# Design review: nanobody variants against a Cro/CI family transcriptional regulator

The target is a Cro/CI family transcriptional regulator.

Target sequence: MPAKERPVETVVRLAGGQAELARRCNTSQPRIWQCVHRNKRVPADLVIPFEKAVDGQVTRHQLRPDLYPEEEPTASR

Starting nanobody, numbered sequentially rather than by an antibody scheme: QLQLVESGGGLVQAGGSMRLSCAASRNAFISQMGWHRQAPGKQRELVAKIRRGKGGYADSVKGRFTISRDNTKNTVYLQMNSLKVEDTAVYYCAAFLYSEGLFYWGQGTQVTVSS

Co-folded model of the target and the binder:
């Protein structure tokens, strides 16, 4: 069990693998593979499908915080 | 490196209660904390998460488990009531560290519910 994990890796694991995630998101397994291994960021069009594919267990805010920012507590400014 | 230190697991009889704790090793903005579990032969599943003071629960534990968080200690708790044999699993603490964009996981604590 890895001590730390990228949100895209968490989504793939929670979905039950790359092929199953691709099916849930109506996309191809090679595209999921690229999200895991090549892309620096999850493509914008896959963010909401990924969140929905795992029932919100990984959120849009976690997948793309630049597109869906979360407001930090005031102590972190 | 953030470390998550879990405590509170052990053996309990069905119908009993148990409280798990998980403390983060340093003061950082952790936007979400939670608990996942993995029973033998099963995939790891979300049990409960807490974000902005709002708890979310797997259907199998709703009404029996309560998640809470003490932000001053960066510590998350899981109160487990009315325990069932099917709750037997290794329970893993999870934290999402906003500044890094990563989930961190604890090493796990065994919860065993005997009939």
């Amino acid at each position: 069990m890895p001590a730390k994990e990228r949100p895209v890796e968490t989504v793939v694991r929670l979905a039950g693998g790359q092929a199953e995630l691709a099916r849930r998101c109506n996309t191809s397994q090679p595209r999921i593979w690229q999200c895991v291994h090549r892309n620096k960021r999850v493509p914008a069009d896959l963010v909401i499908p990924f969140e929905k594919a795992v029932d919100g267990q990984v959120t849009r805010h976690q997948l793309r915080p630049d597109l869906y920012p979360e407001e930090e507590p005031t102590a972190s400014r | 490196q953030l470390q998550l230190v879990e405590s509170g697991g052990g053996l309990v009889q069905a119908g009993g209660s148990m409280r798990l704790s998980c403390a983060a090793s340093r003061n950082a903005f952790i936007s979400q904390m939670g608990w996942h579990r993995q029973a033998p032969g099963k995939q790891r599943e979300l049990v409960a998460k807490i974000r902005r003071g709002k708890g979310g629960y797997a259907d199998s534990v709703k009404g029996r488990f309560t998640i809470s968080r003490d932000n001053t200690k960066n510590t998350v708790y899981l109160q487990m009531n009315s325990l069932k044999v099917e709750d037997t699993a290794v329970y893993y603490c999870a934290a999402f560290l906003y500044s890094e964009g990563l989930f961190y996981w604890g090493q796990g604590t065994q919860v065993t519910v005997s009939s």

All structures and effects on binding described here are computed predictions, not measurements.

## 1. Phe96Gly

Phe96Gly, in the binder's CDR3, makes the modelled interaction much weaker than that of the starting design. Phe96 rests against target Pro7 and Gln62, and with glycine in its place the binder cannot be placed reliably. Removing the ring probably leaves a gap between these target residues and may also loosen the loop. Phe96 stays.

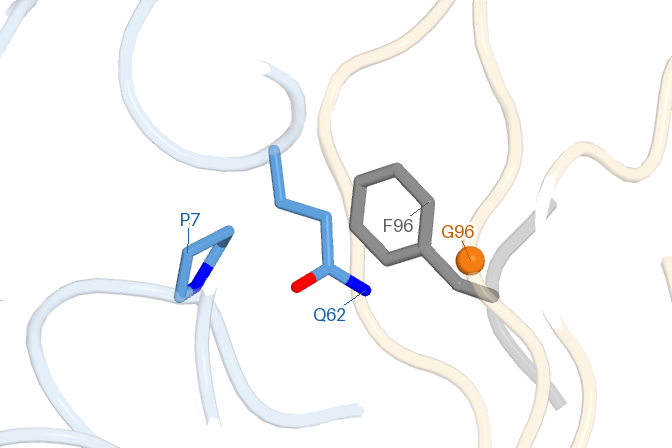
Phe96Gly beside target Pro7 and Gln62, with the old side chain in gray, the new residue in orange and target residues in blue. Only one of the repeated predictions is pictured each time, with dashes for its possible hydrogen bonds; only those that persist from model to model count as bonds in the text.

## 2. Ser31Asn

With Ser31Asn in CDR1, the modelled interaction gets stronger. Ser31 only grazes target Glu70, Asn31 has no consistent partner on the target, and binder Phe29 loses its packing against target Glu72. These contacts do not explain the gain. The variant becomes the best design so far.

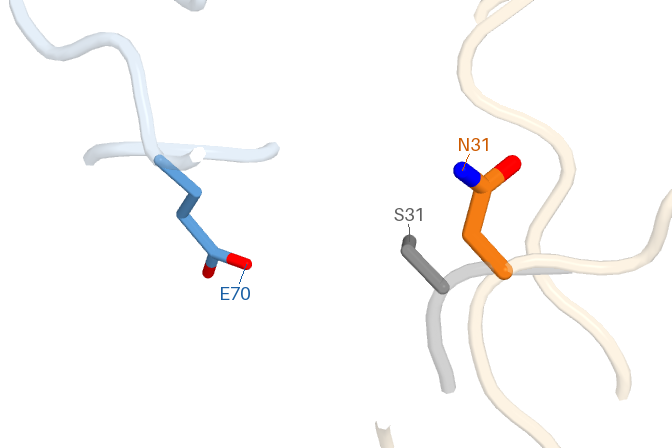
Ser31Asn, shown with target Glu70.

## 3. Phe96Leu

This round tries Phe96Leu in CDR3, and the modelled interaction weakens sharply. The phenylalanine's packing against target Pro7 and Gln62 gives way to an uncertain binding arrangement. Leucine is also hydrophobic, so the site seems to need the reach or flat face of the ring as well. The edit is dropped.

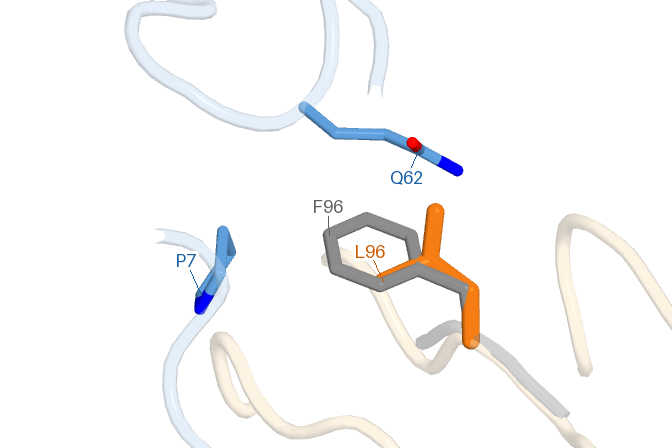
Phe96Leu laid onto the earlier design's pose, with target Pro7 and Gln62.

## 4. Phe103Ser/Tyr104Phe

The paired CDR3 edits Phe103Ser/Tyr104Phe leave the modelled interaction far weaker. In the best design so far, Phe103 lies against target Pro7, Thr10, Val58 and Gln62 and forms a backbone-to-backbone hydrogen bond with target Glu5. Binder Tyr104 lies along target Lys4.

The variant has no dependable predicted complex. Replacing a large ring with a small polar serine is a plausible cause, but its effect cannot be separated from the loss of the tyrosine hydroxyl. Neither edit is kept.

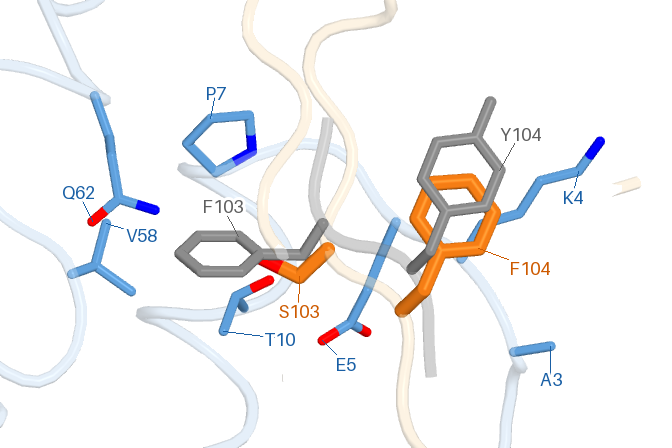
Phe103Ser/Tyr104Phe among target Ala3, Lys4, Glu5, Pro7, Thr10, Val58 and Gln62.

## 5. Tyr104Lys

Tyr104Lys, in CDR3, greatly weakens the modelled interaction. The tyrosine ring offers a flat surface to target Lys4, whereas a lysine would put one positive charge beside another. Lost packing and repulsion may both contribute, although the variant's placement is too uncertain to show either. Tyr104 is retained.

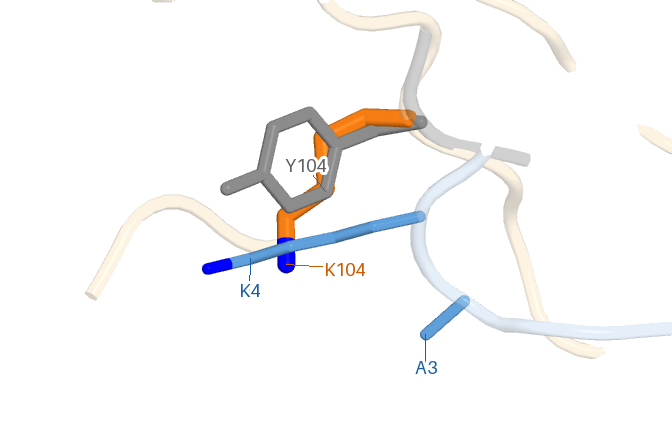
Tyr104Lys next to target Ala3 and Lys4.

## 6. Gln32Glu/Gly101Ser

Gln32Glu/Gly101Ser changes CDR1 and CDR3 together, and the modelled interaction strengthens. In the best design so far, binder Gln32 only brushes target Gln62, while the new Glu32 forms a hydrogen bond with it. A carboxylate is a good acceptor for a glutamine's amide hydrogens.

Ser101 keeps the glycine's faint contact with target Arg6 and Pro7 and adds an equally faint one with Glu5. The hydrogen bond could explain the gain, as could a less flexible CDR3, so neither edit can be credited alone. Both are carried forward.

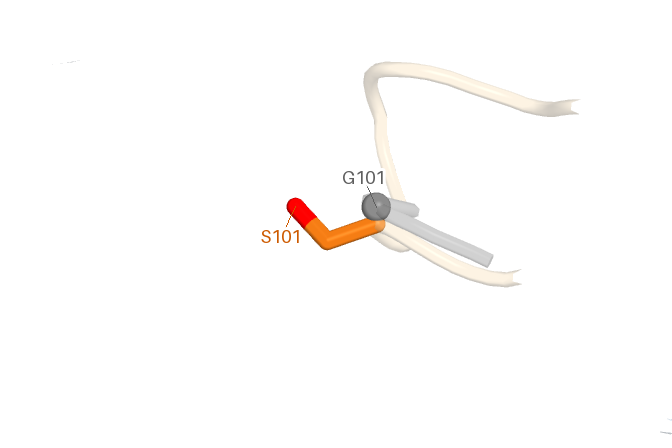
Gly101Ser, with no target residue close enough to be drawn.

## 7. Phe103Leu

After Phe103Leu in CDR3, the modelled interaction is much weaker. Leu103 preserves the backbone hydrogen bond to target Glu5 and the packing against Pro7 and Thr10, but loses that against Val58 and Gln62. Elsewhere, binder Phe96 comes away from target Pro7, and binder Tyr98 loses its hydrogen bond and packing with target Glu70.

The ring appears to span the target's N-terminal region and the stretch around Val58, helping to seat the rest of CDR3. Phe103 stays.

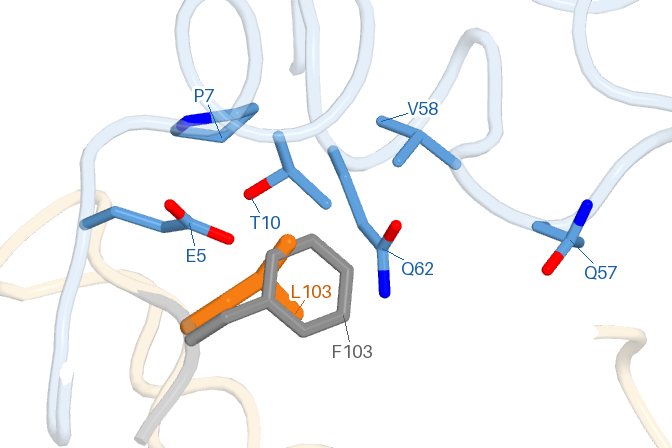
Phe103Leu with target Glu5, Pro7, Thr10, Gln57, Val58 and Gln62.

## 8. Lys54Tyr

Lys54Tyr, in CDR2, leaves the modelled interaction essentially unchanged. Lys54 has no lasting contact with the target, while Tyr54 leans against target Pro73. That proline lies near the C-terminus, where the chain may be too mobile for extra packing to be worth much. The edit is not adopted.

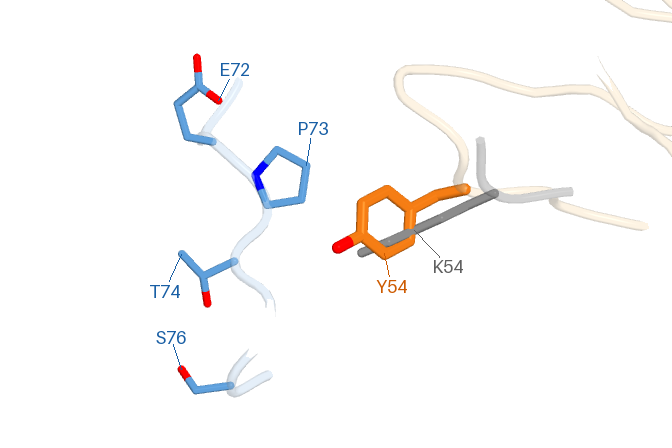
Lys54Tyr near target Glu72, Pro73, Thr74 and Ser76.

## 9. Arg52Lys/Phe96Thr

Arg52Lys/Phe96Thr, in CDR2 and CDR3, gives a far weaker modelled interaction. Beforehand, Arg52 just reaches target Glu72 and Phe96 sits against target Pro7 and Gln62. Afterwards, no trustworthy binding geometry emerges. Rounds 1 and 3 make the missing ring the likelier cause, though this round does not isolate it. Both edits are discarded.

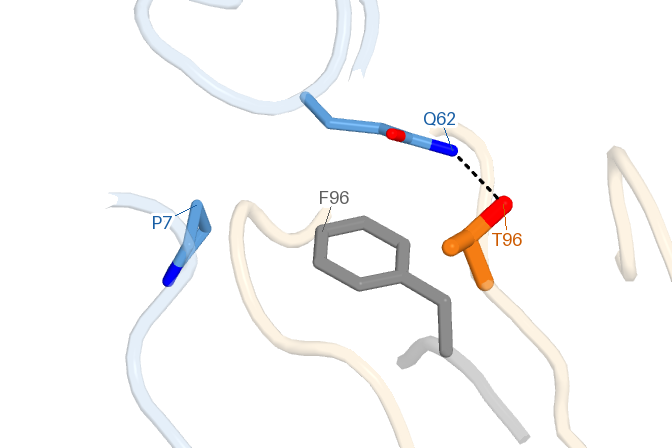
Phe96Thr beside target Pro7 and Gln62.

## 10. Ser101Asp

The CDR3 edit Ser101Asp weakens the modelled interaction by a wide margin. Ser101 skims target Glu5, Arg6 and Pro7, and the aspartate variant has no well-defined position on the target. Repulsion from Glu5 or the cost of partly burying a charge might outweigh any attraction to Arg6, but such light contacts do not settle the cause. Ser101 remains.

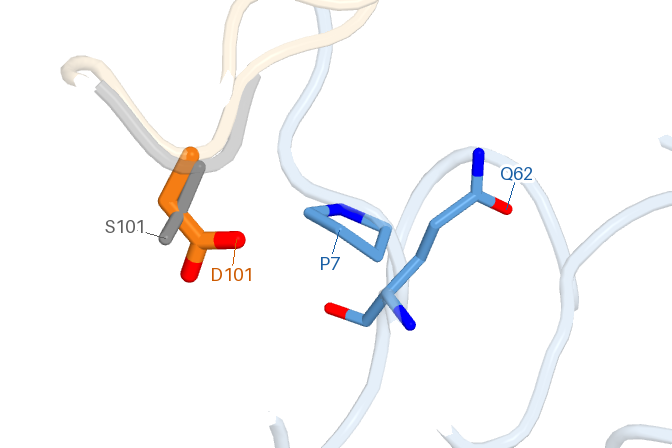
Ser101Asp, shown with target Pro7 and Gln62.

## 11. Tyr98Phe

Tyr98Phe, in CDR3, makes the modelled interaction stronger. Tyr98 lies against target His61 and Glu70 and forms a hydrogen bond with Glu70. Phe98 gives up that bond, keeps the packing and extends it to target Gln62. Binder Gln1 also loses its hydrogen bond to target Lys4.

Without the hydroxyl, the ring may settle more snugly against the helix bearing His61 and Gln62, which could be worth more than the lost polar contacts. This variant is now the best design so far.

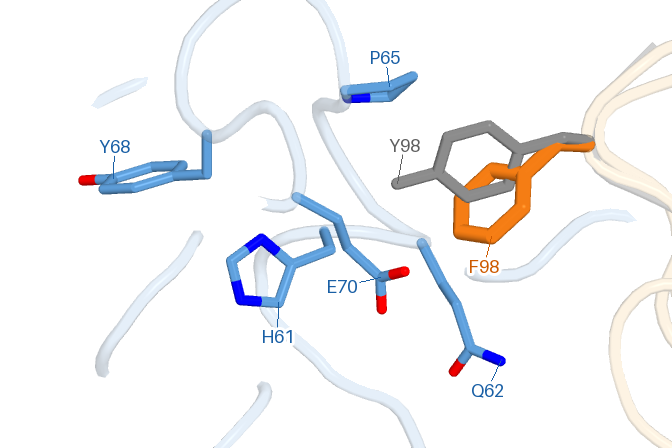
Tyr98Phe among target His61, Gln62, Pro65, Tyr68 and Glu70.

## 12. Gly53Thr

With Gly53Thr in CDR2, the modelled interaction gets weaker. Neither residue engages the target consistently, and the hydrogen bond from binder Gln1 to target Lys4 returns, so the contacts do not account for the loss. Glycine may permit a turn that branched threonine strains. Gly53 is kept.

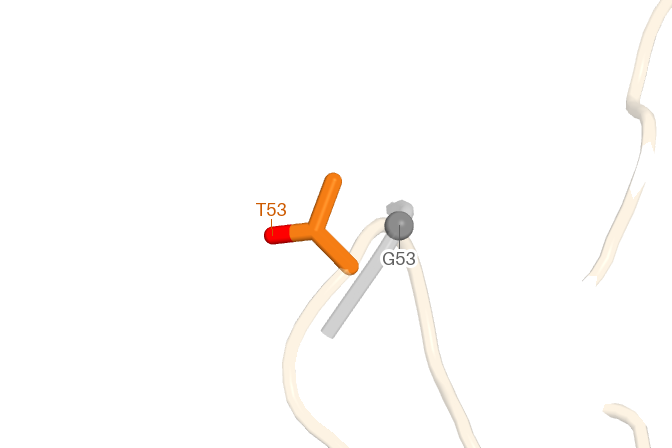
Gly53Thr, with no target residue near enough to appear.

## 13. Phe96Asn

Phe96Asn, in CDR3, produces a much weaker modelled interaction. A small polar amide replaces the ring that meets target Pro7 and Gln62, and the complex is no longer predicted with confidence. Taken with the glycine, leucine and threonine variants, this suggests that a smaller side chain cannot fill the site, whatever its polarity. The edit is dropped.

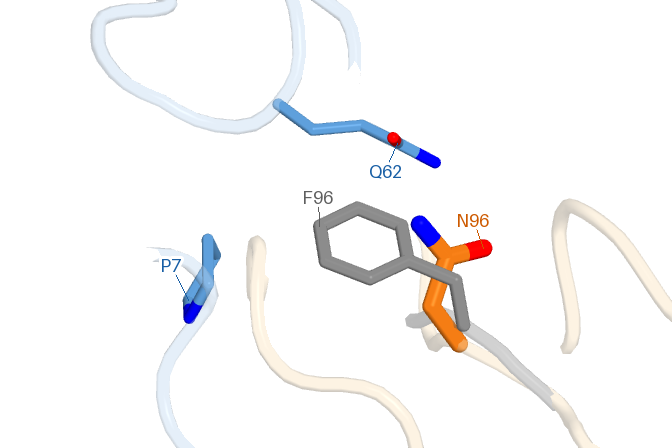
Phe96Asn superimposed on the earlier design's pose, with target Pro7 and Gln62.

## 14. Tyr104Val

When Tyr104Val is made in CDR3, the modelled interaction becomes far weaker. Where tyrosine rests along target Lys4, the short valine makes only glancing contact with Ala3 and Lys4. Binder Phe98 also loses its packing with target His61 and Gln62, as does binder Trp105 with target Glu5.

Since neutral valine and charged lysine both fare poorly, the missing tyrosine surface is the simplest shared explanation. Tyr104 stays.

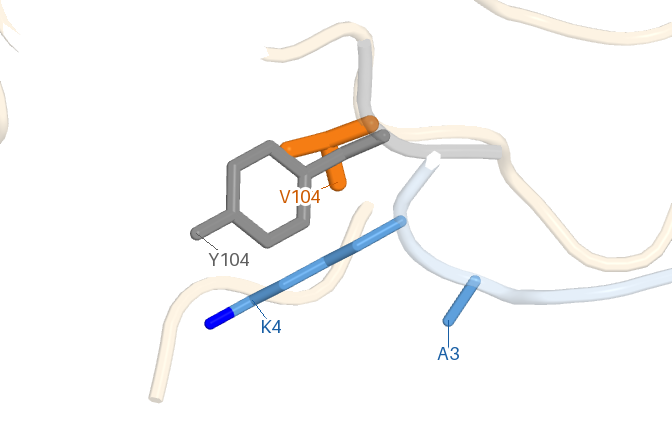
Tyr104Val next to target Ala3 and Lys4.

## 15. Phe103Trp

Phe103Trp enlarges a CDR3 ring, and the modelled interaction weakens greatly. Phenylalanine fits among target Pro7, Thr10, Val58 and Gln62, but the tryptophan variant finds no reliable placement. The indole is probably too bulky for this space and might disturb the backbone pairing with target Glu5. The edit is set aside.

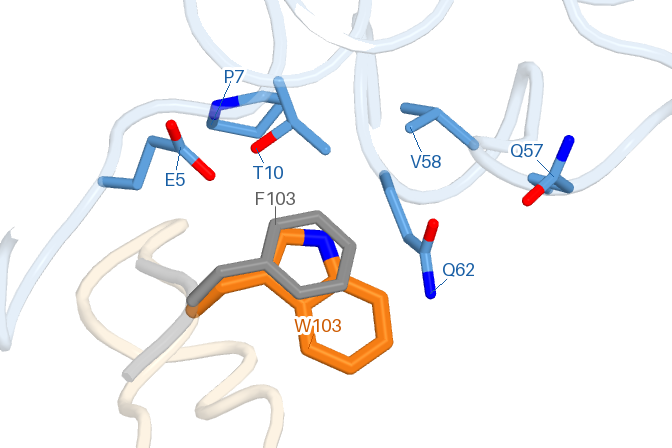
Phe103Trp with target Glu5, Pro7, Thr10, Gln57, Val58 and Gln62.

## 16. Phe103His

Phe103His, at the same CDR3 position, leaves the modelled interaction much weaker. The variant's geometry is too doubtful for new contacts to be assigned. Histidine is flat but smaller and more polar than phenylalanine, and likely a poor match for target Pro7 and Val58. The variants here together suggest that size, shape and nonpolar character all matter. Phe103 is retained.

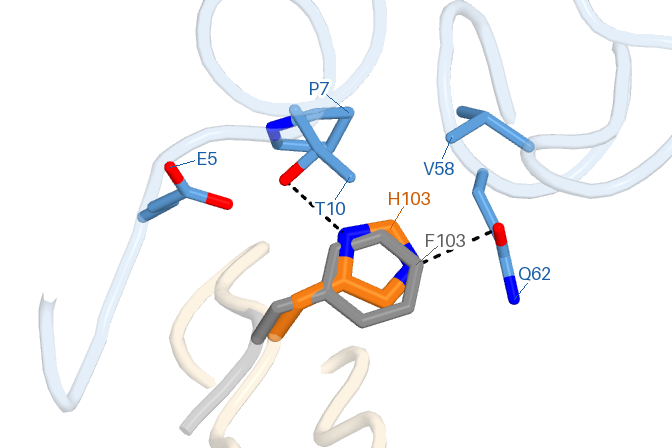
Phe103His among target Glu5, Pro7, Thr10, Val58 and Gln62.

## 17. Leu102Asp

Leu102Asp, in CDR3, sharply weakens the modelled interaction. Leu102 lies against target Arg6, whereas Asp102 contacts target Lys4 instead and forms a salt bridge with it. The ion pair apparently does not repay the loss of nonpolar packing along the arginine, perhaps because both charges must shed water to meet. The edit is not kept.

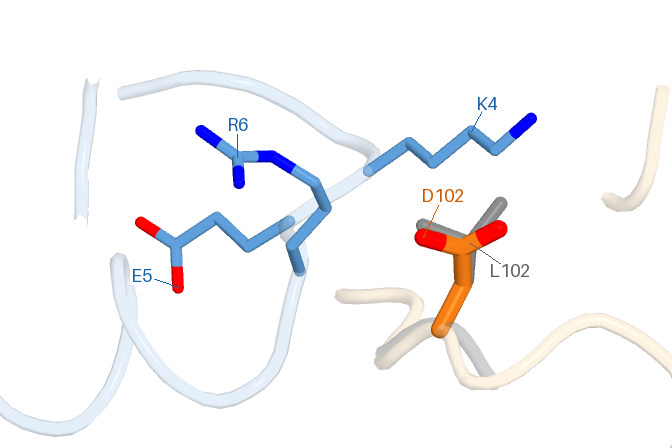
Leu102Asp beside target Lys4, Glu5 and Arg6.

## The resulting design

The best design overall comes from round 11 and carries Ser31Asn/Gln32Glu/Tyr98Phe/Gly101Ser. Its modelled interaction is far stronger than that of the starting design, and its interface is predicted with confidence.

Final sequence: QLQLVESGGGLVQAGGSMRLSCAASRNAFINEMGWHRQAPGKQRELVAKIRRGKGGYADSVKGRFTISRDNTKNTVYLQMNSLKVEDTAVYYCAAFLFSESLFYWGQGTQVTVSS

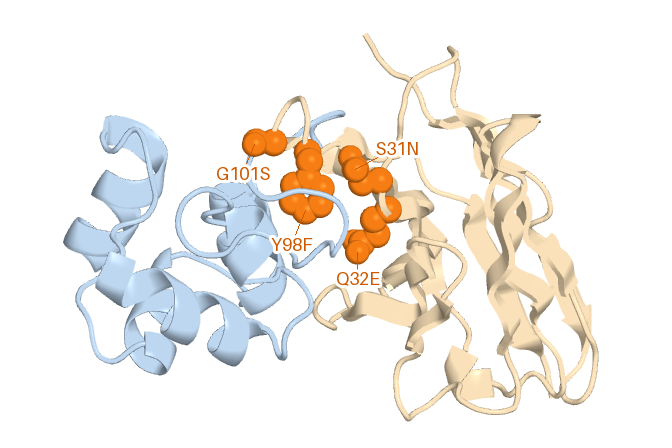
The whole final complex, with the target in pale blue, the binder in pale orange and the side chains that differ from the start as orange spheres.

## What this target wants from a binder

The predictions favor an aromatic CDR3 covering target Pro7, Thr10, Val58, His61 and Gln62. Binder positions 96 and 103 prefer phenylalanine to every alternative tried, and position 98 prefers it to tyrosine. Binder Leu102 and Tyr104 supply nonpolar surface for target Arg6 and Lys4, while the backbones of binder Phe103 and Trp105 pair with those of target Glu5 and Ala3.

Around this core, binder Glu32 forms a hydrogen bond with target Gln62, and binder Arg51 and Arg52 form salt bridges with target Glu70 and Glu72. Framework residues His36, Arg44, Leu46 and Tyr92 add packing. None of these was tested alone, and Glu32 is favored only as a pair with Ser101. The predictions also prefer binder Asn31 and Gly53, for reasons the contacts do not reveal.

The predictions disfavor smaller or polar side chains at binder positions 96 and 103, tryptophan at 103, lysine or valine at 104, and aspartate at 101 or 102. Extra packing on the target's C-terminal tail brings no evident benefit in the round that tries it. Overall, they favor preserving the close fit of CDR3 over trading it for a hydrogen bond or salt bridge.